The target was a CENP-V/GFA domain-containing protein from Hortaea werneckii, possibly a single domain of it. Its binding site combined strand residues with several loops, including an acidic stretch and the N-terminal segment. The binder was a 126-residue nanobody, numbered sequentially rather than by an antibody scheme. All structures and changes in binding were computed, not measured.

Target sequence: MDLKMHATCHCSAITITAKPPTRRMLECQCSVCYRYGAIWAYYPLDEIAIAKKDGIDTRTYAWSKKNIEFHACGNCHCLMYWYPTDPERIKKMAINARMVVEREDLEGVEIFKEGK

Starting nanobody: QVQLVESGGGLVQPGGSLRLSCAASGSIRIILRMGWYRQAPGKQRELVAHIYSSGGTNYADSVKGRFTISRDNAKNTVYLQMNSLKPEDTAVYYCNEKSIYLDSGGYVVGSNYESWGQGTQVTVSS

Each round altered the parent sequence, meaning the best design up to that point. Substituted residues always belonged to the nanobody, and their contact partners to the target.

## Round 1: Asn58Lys+Lys98Glu

Asn58 in CDR2 touched target Glu88 and hydrogen-bonded to Lys91, while Lys98 in CDR3 formed a salt bridge with Asp46. The variant was predicted to bind far more weakly than the parent sequence. No reliable pose emerged. Both substitutions introduced a charge near a like charge, so either could have caused repulsion.

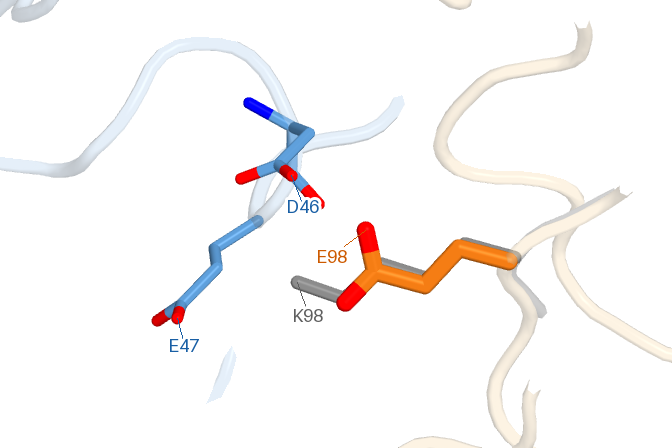
Lys98Glu overlaid on the parent pose near Asp46 and Glu47, with the old side chain gray, the new one orange and target residues blue. Here and below, any dashes link polar atoms that lie close in one sampled model; the text counts only contacts that most of the models share.

## Round 2: Gly106Leu+Tyr107Ser

In CDR3, the Gly106 backbone hydrogen-bonded to target Lys4, and Tyr107 lay against Asp2. The variant showed reduced binding in the model. Neither new residue kept a steady contact, and nanobody Val108 lost Lys4, suggesting a loosened hold on the target's N-terminus.

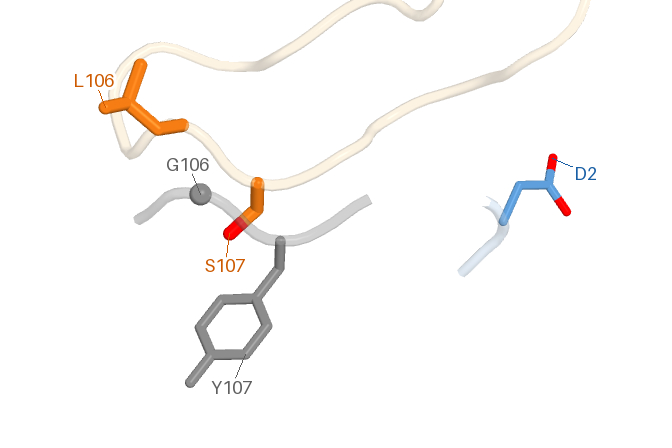
Gly106Leu+Tyr107Ser with target Asp2.

## Round 3: Ser54Thr

Ser54 in CDR2 touched and hydrogen-bonded to target Tyr83. The model suggested that Ser54Thr left affinity much lower than before. Threonine kept the bond and also reached Ile50, so the contacts did not explain the loss, although its extra methyl group may have crowded the site.

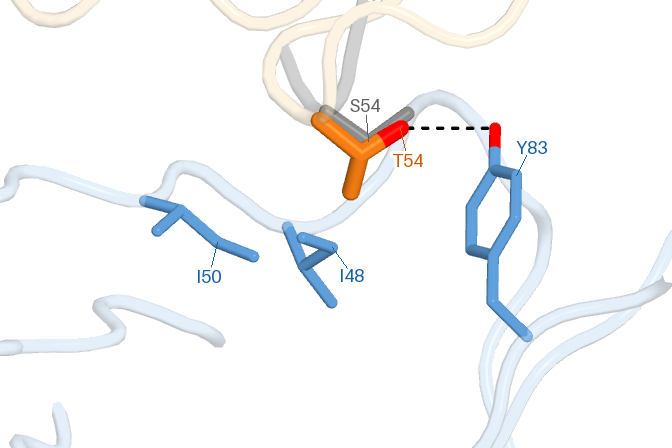
Ser54Thr with target Ile48, Ile50 and Tyr83.

## Round 4: Gly106Pro+Val108Pro

Gly106 bonded to target Lys4 through its backbone, and Val108 rested on Leu3 and Lys4. Binding was expected to be much weaker than for the parent sequence. The pose became uncertain. Proline restricts the backbone and lacks an amide hydrogen, so either substitution may have kept CDR3 from lying along this segment.

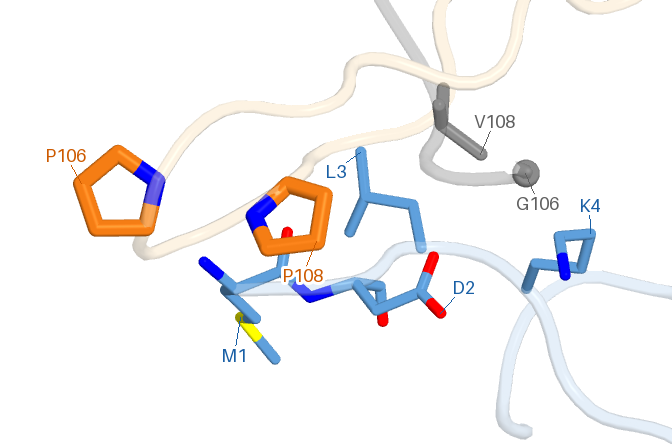
Gly106Pro+Val108Pro overlaid on the parent pose beside target Met1, Asp2, Leu3 and Lys4.

## Round 5: Gly56Arg

Gly56 in CDR2 only grazed target Tyr83 and Pro87. The variant showed sharply reduced predicted binding, with no dependable pose. Arginine may have been too large here, or the turn may have needed glycine's flexibility.

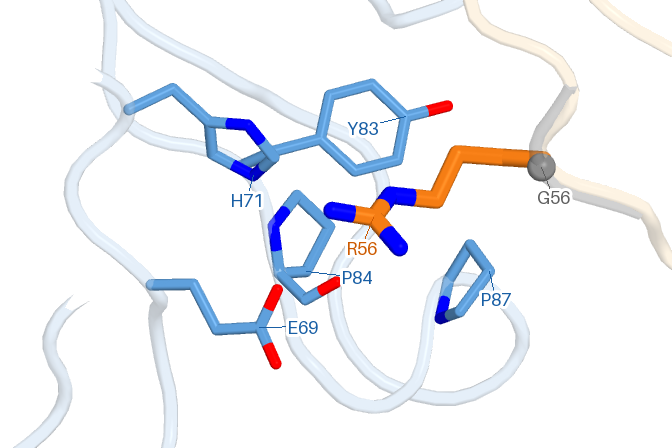
Gly56Arg overlaid on the parent pose near target Glu69, His71, Tyr83, Pro84 and Pro87.

## Round 6: Tyr52Phe

Tyr52 in CDR2 packed against target Leu45 and Asp46. Removing its hydroxyl left modelled affinity far lower than before. Phenylalanine kept both contacts, but Leu32 in CDR1 lost Glu47 and Ile48, and Ile30 lost Thr17. The hydroxyl had no evident bond to the target, but may have helped position the binder.

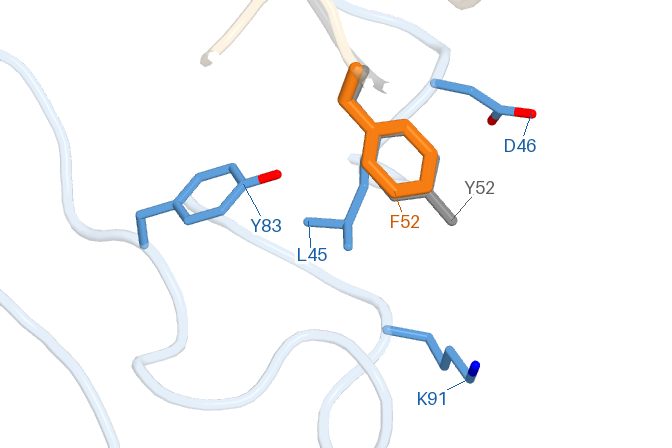
Tyr52Phe with target Leu45, Asp46, Tyr83 and Lys91.

## Round 7: Ser54Ala+Tyr107Arg

Ser54 hydrogen-bonded to target Tyr83, and Tyr107 touched Asp2. The variant was predicted to bind more strongly and became the parent sequence. Ala54 gave up the bond but nestled against Ile50 and Tyr83, while Arg107 made no steady contact. A small nonpolar group may have suited those hydrophobic neighbours, or arginine the nearby negative charge, but neither substitution was tested alone.

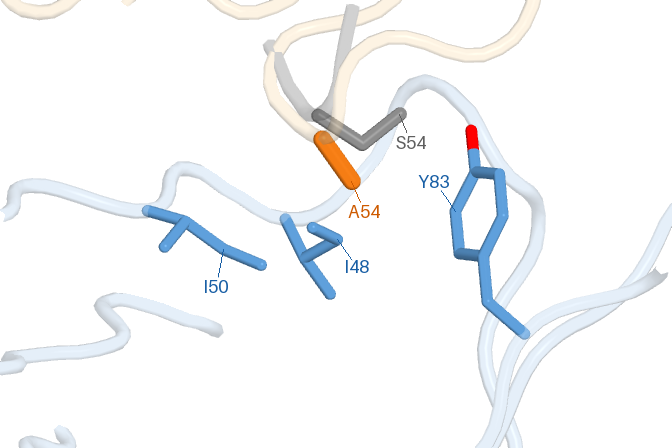
Ser54Ala with target Ile48, Ile50 and Tyr83.

## Round 8: Leu32Tyr

Leu32 in CDR1 lay against target Glu47 and Ile48. The variant showed greatly reduced binding in the model and could not be placed reliably. The rigid aromatic ring was probably too bulky for this space.

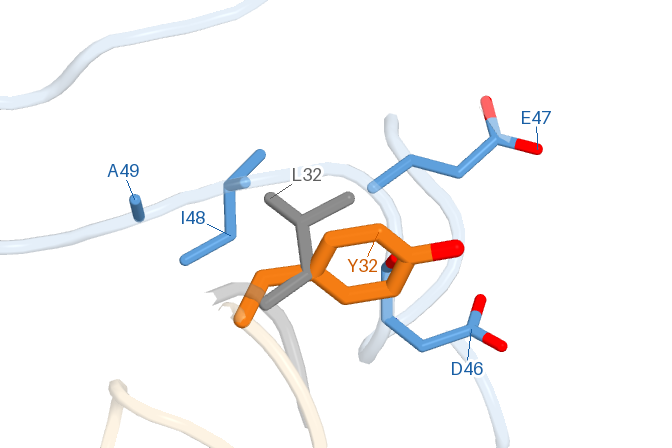
Leu32Tyr overlaid on the parent pose beside target Asp46, Glu47, Ile48 and Ala49.

## Round 9: Tyr52Val+Asn58His

Tyr52 touched target Leu45 and Asp46, and Asn58 touched Glu88. The model put affinity far below that of the parent sequence. Val52 added Tyr83 to its contacts and His58 hydrogen-bonded to Glu88, but framework Lys64 lost its salt bridge to Glu88, and Ala54 lost Ile50. CDR2 may have shifted, through either substitution.

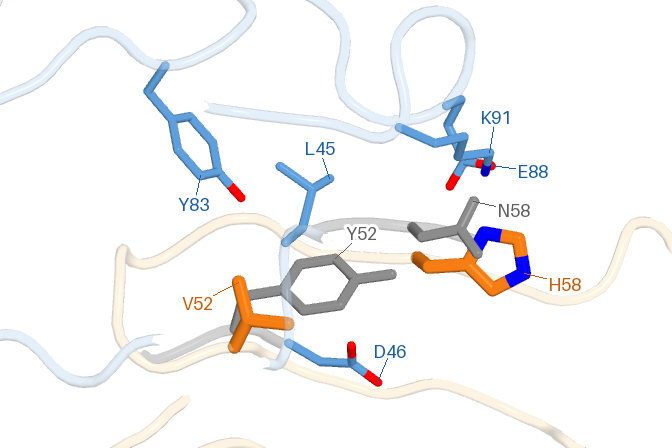
Tyr52Val+Asn58His with target Leu45, Asp46, Tyr83, Glu88 and Lys91.

## Round 10: Ile31Val+Leu32Ala

In CDR1, Ile31 brushed target Ala49, while Leu32 packed against Glu47 and Ile48. Much weaker binding was predicted for the variant. Val31 remained marginal, Ala32 hardly reached the target, and Lys98 lost its hydrogen bond to the Asp46 backbone. A gap at position 32 was the likelier cause, though it was not isolated.

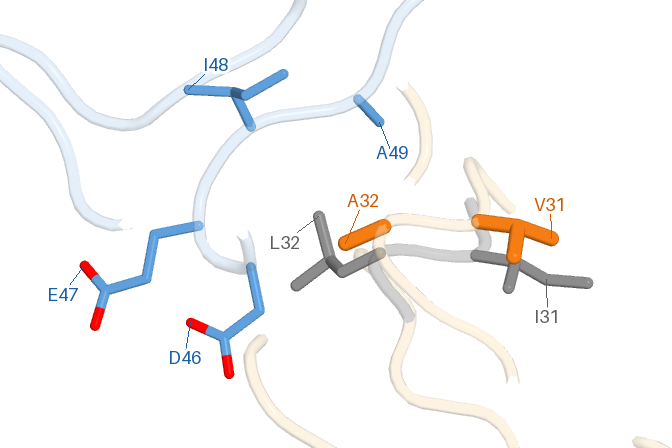
Ile31Val+Leu32Ala with target Asp46, Glu47, Ile48 and Ala49.

## Round 11: Leu32Met+Ser111Val

Leu32 contacted target Glu47 and Ile48, whereas Ser111 in CDR3 had no steady partner. The variant showed essentially unchanged predicted binding and was not carried forward. Met32 covered Asp46 through Ile48, and Val111 skimmed Leu3 and Lys19. Lys98 exchanged its bond to the Asp46 backbone for a salt bridge with Glu47. Flexible methionine plausibly filled leucine's space.

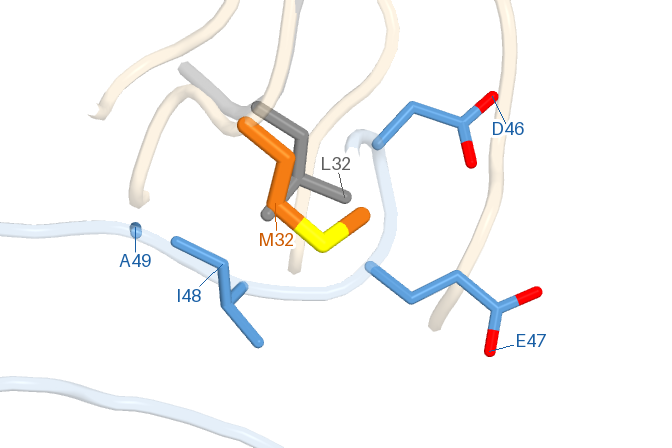
Leu32Met with target Asp46, Glu47, Ile48 and Ala49.

## Round 12: Ile100Leu

Ile100 in CDR3 had no steady contact with the target. The model suggested that Ile100Leu left affinity higher than before, and the variant became the parent sequence. Leu100 packed against target Lys19, Lys98 gained a salt bridge with Glu47, and both Arg107 and the Val108 backbone engaged Asp2. Branching farther from the backbone perhaps let leucine reach lysine's aliphatic stem and settle the loop.

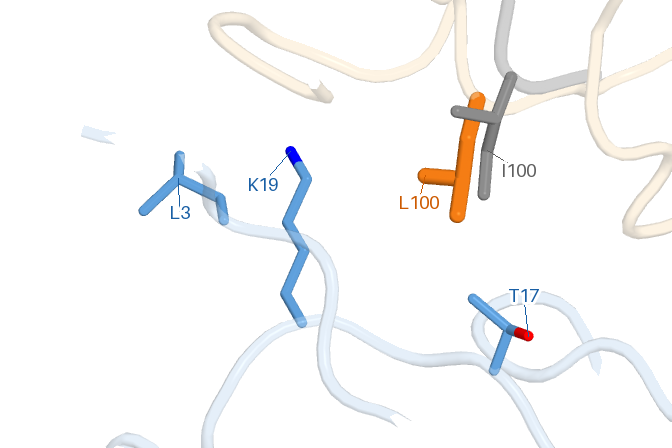
Ile100Leu with target Leu3, Thr17 and Lys19.

## Round 13: Leu32Val

Leu32 now spanned target Asp46, Glu47 and Ile48. The variant was expected to bind far more weakly than the parent sequence. Val32 missed Glu47, Lys98 lost its bonds to Glu47 and the Asp46 backbone, and Val108 released Asp2. Valine was probably too short to support this arrangement.

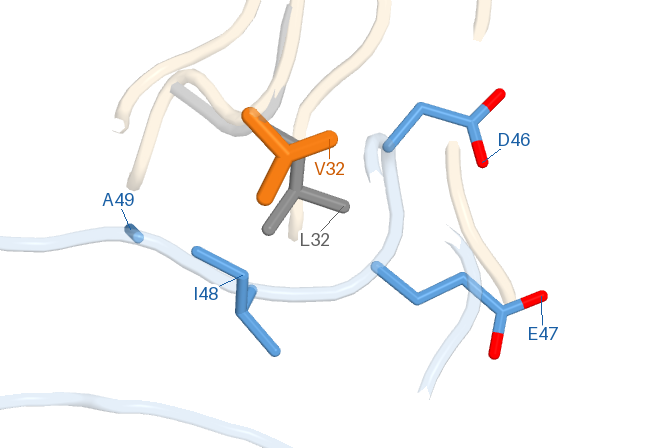
Leu32Val with target Asp46, Glu47, Ile48 and Ala49.

## Round 14: Ser53Arg+Ser111Asn

Ser53 in CDR2 touched target Ala49 and hydrogen-bonded to the Ile50 backbone, while Ser111 grazed Lys19. Computed binding was greatly reduced, and no credible pose was found. Arginine probably could not fit so close to the target strand, although Asn111 may have contributed.

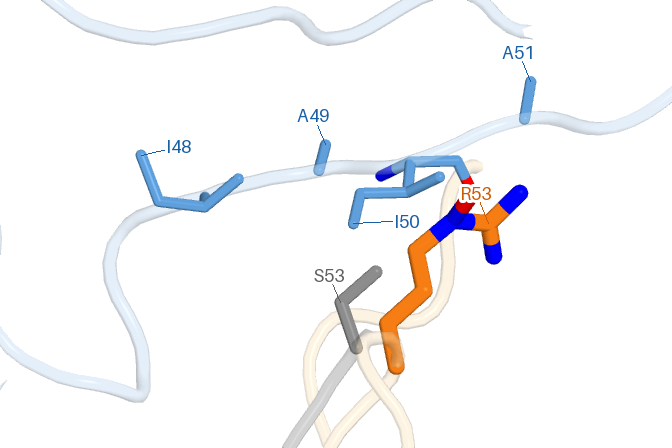
Ser53Arg with target Ile48, Ala49, Ile50 and Ala51.

## Round 15: Leu32Val+Ser53Phe

Leu32 covered target Asp46 through Ile48, and Ser53 bonded to the Ile50 backbone. Modelled affinity fell far below the parent's. Leu32Val alone had been costly but retained a pose, whereas this variant had no reliable one. Phenylalanine, bulky and lacking serine's hydroxyl, presumably added to the disruption.

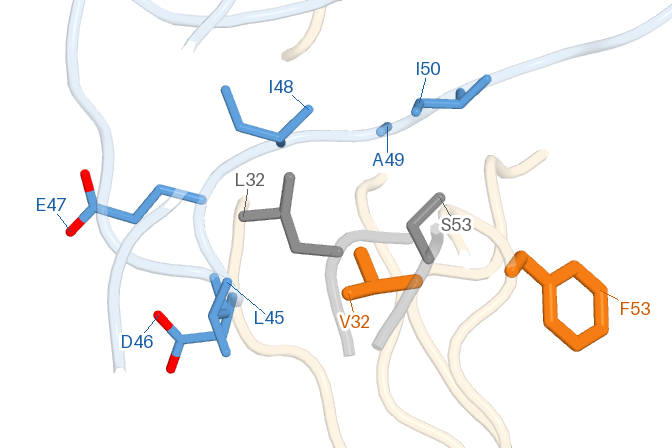
Leu32Val+Ser53Phe overlaid on the parent pose beside target Leu45 through Ile50.

## Round 16: Arg33Met+Leu100Ile

Arg33 in CDR1 formed a salt bridge with target Asp46, and Leu100 rested on Lys19. The variant was predicted to bind much more weakly than the parent sequence. Met33 touched Asp46 without pairing with its charge, and the contacts gained in round 12 disappeared. Because this drop exceeded the earlier gain from Leu100, the missing salt bridge probably also mattered.

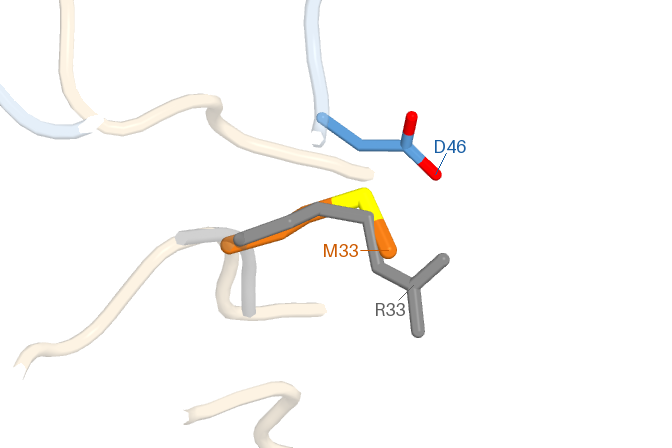
Arg33Met with target Asp46.

## Final design and target preferences

The best design came from round 12 and carried Ser54Ala+Ile100Leu+Tyr107Arg. It was predicted to bind far better than the starting nanobody, with a confidently modelled interface.

Final nanobody: QVQLVESGGGLVQPGGSLRLSCAASGSIRIILRMGWYRQAPGKQRELVAHIYSAGGTNYADSVKGRFTISRDNAKNTVYLQMNSLKPEDTAVYYCNEKSLYLDSGGRVVGSNYESWGQGTQVTVSS

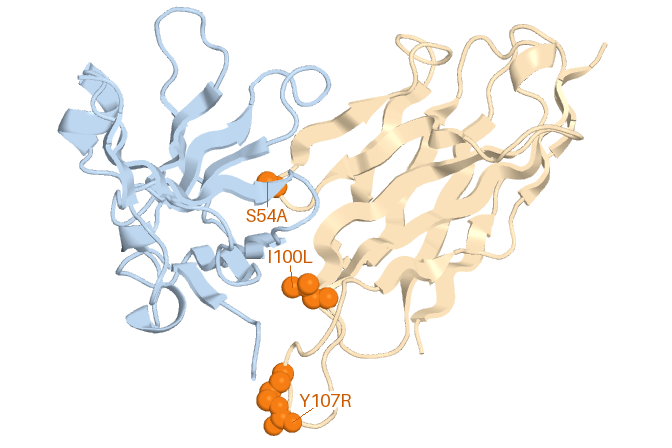
The final complex, with the target pale blue, the nanobody pale orange and side chains differing from the start as orange spheres.

The predictions favored positive charge at nanobody positions 33 and 98, facing the target's acidic Asp46 and Glu47. Beside them, position 32 suited leucine or, apparently, methionine, while shorter or aromatic residues fared poorly. In CDR2, the preferred pattern was Tyr52 against target Leu45 and Asp46, Ser53 bonded to the Ile50 backbone, and the small Ala54 and Gly56 next to Tyr83. Nanobody Asn58, the Tyr59 backbone and Lys64 held target Glu88, with Asn58 also bonding to Lys91.

In CDR3, the predictions favored Leu100 against target Lys19, with Gly106, Arg107 and Val108 running along Asp2 to Lys4, largely through backbone hydrogen bonds. They argued against like charges across the interface, added bulk at positions 53, 54 and 56, loss of the Tyr52 hydroxyl, and prolines in this CDR3 segment, although several of these changes were tested only in pairs.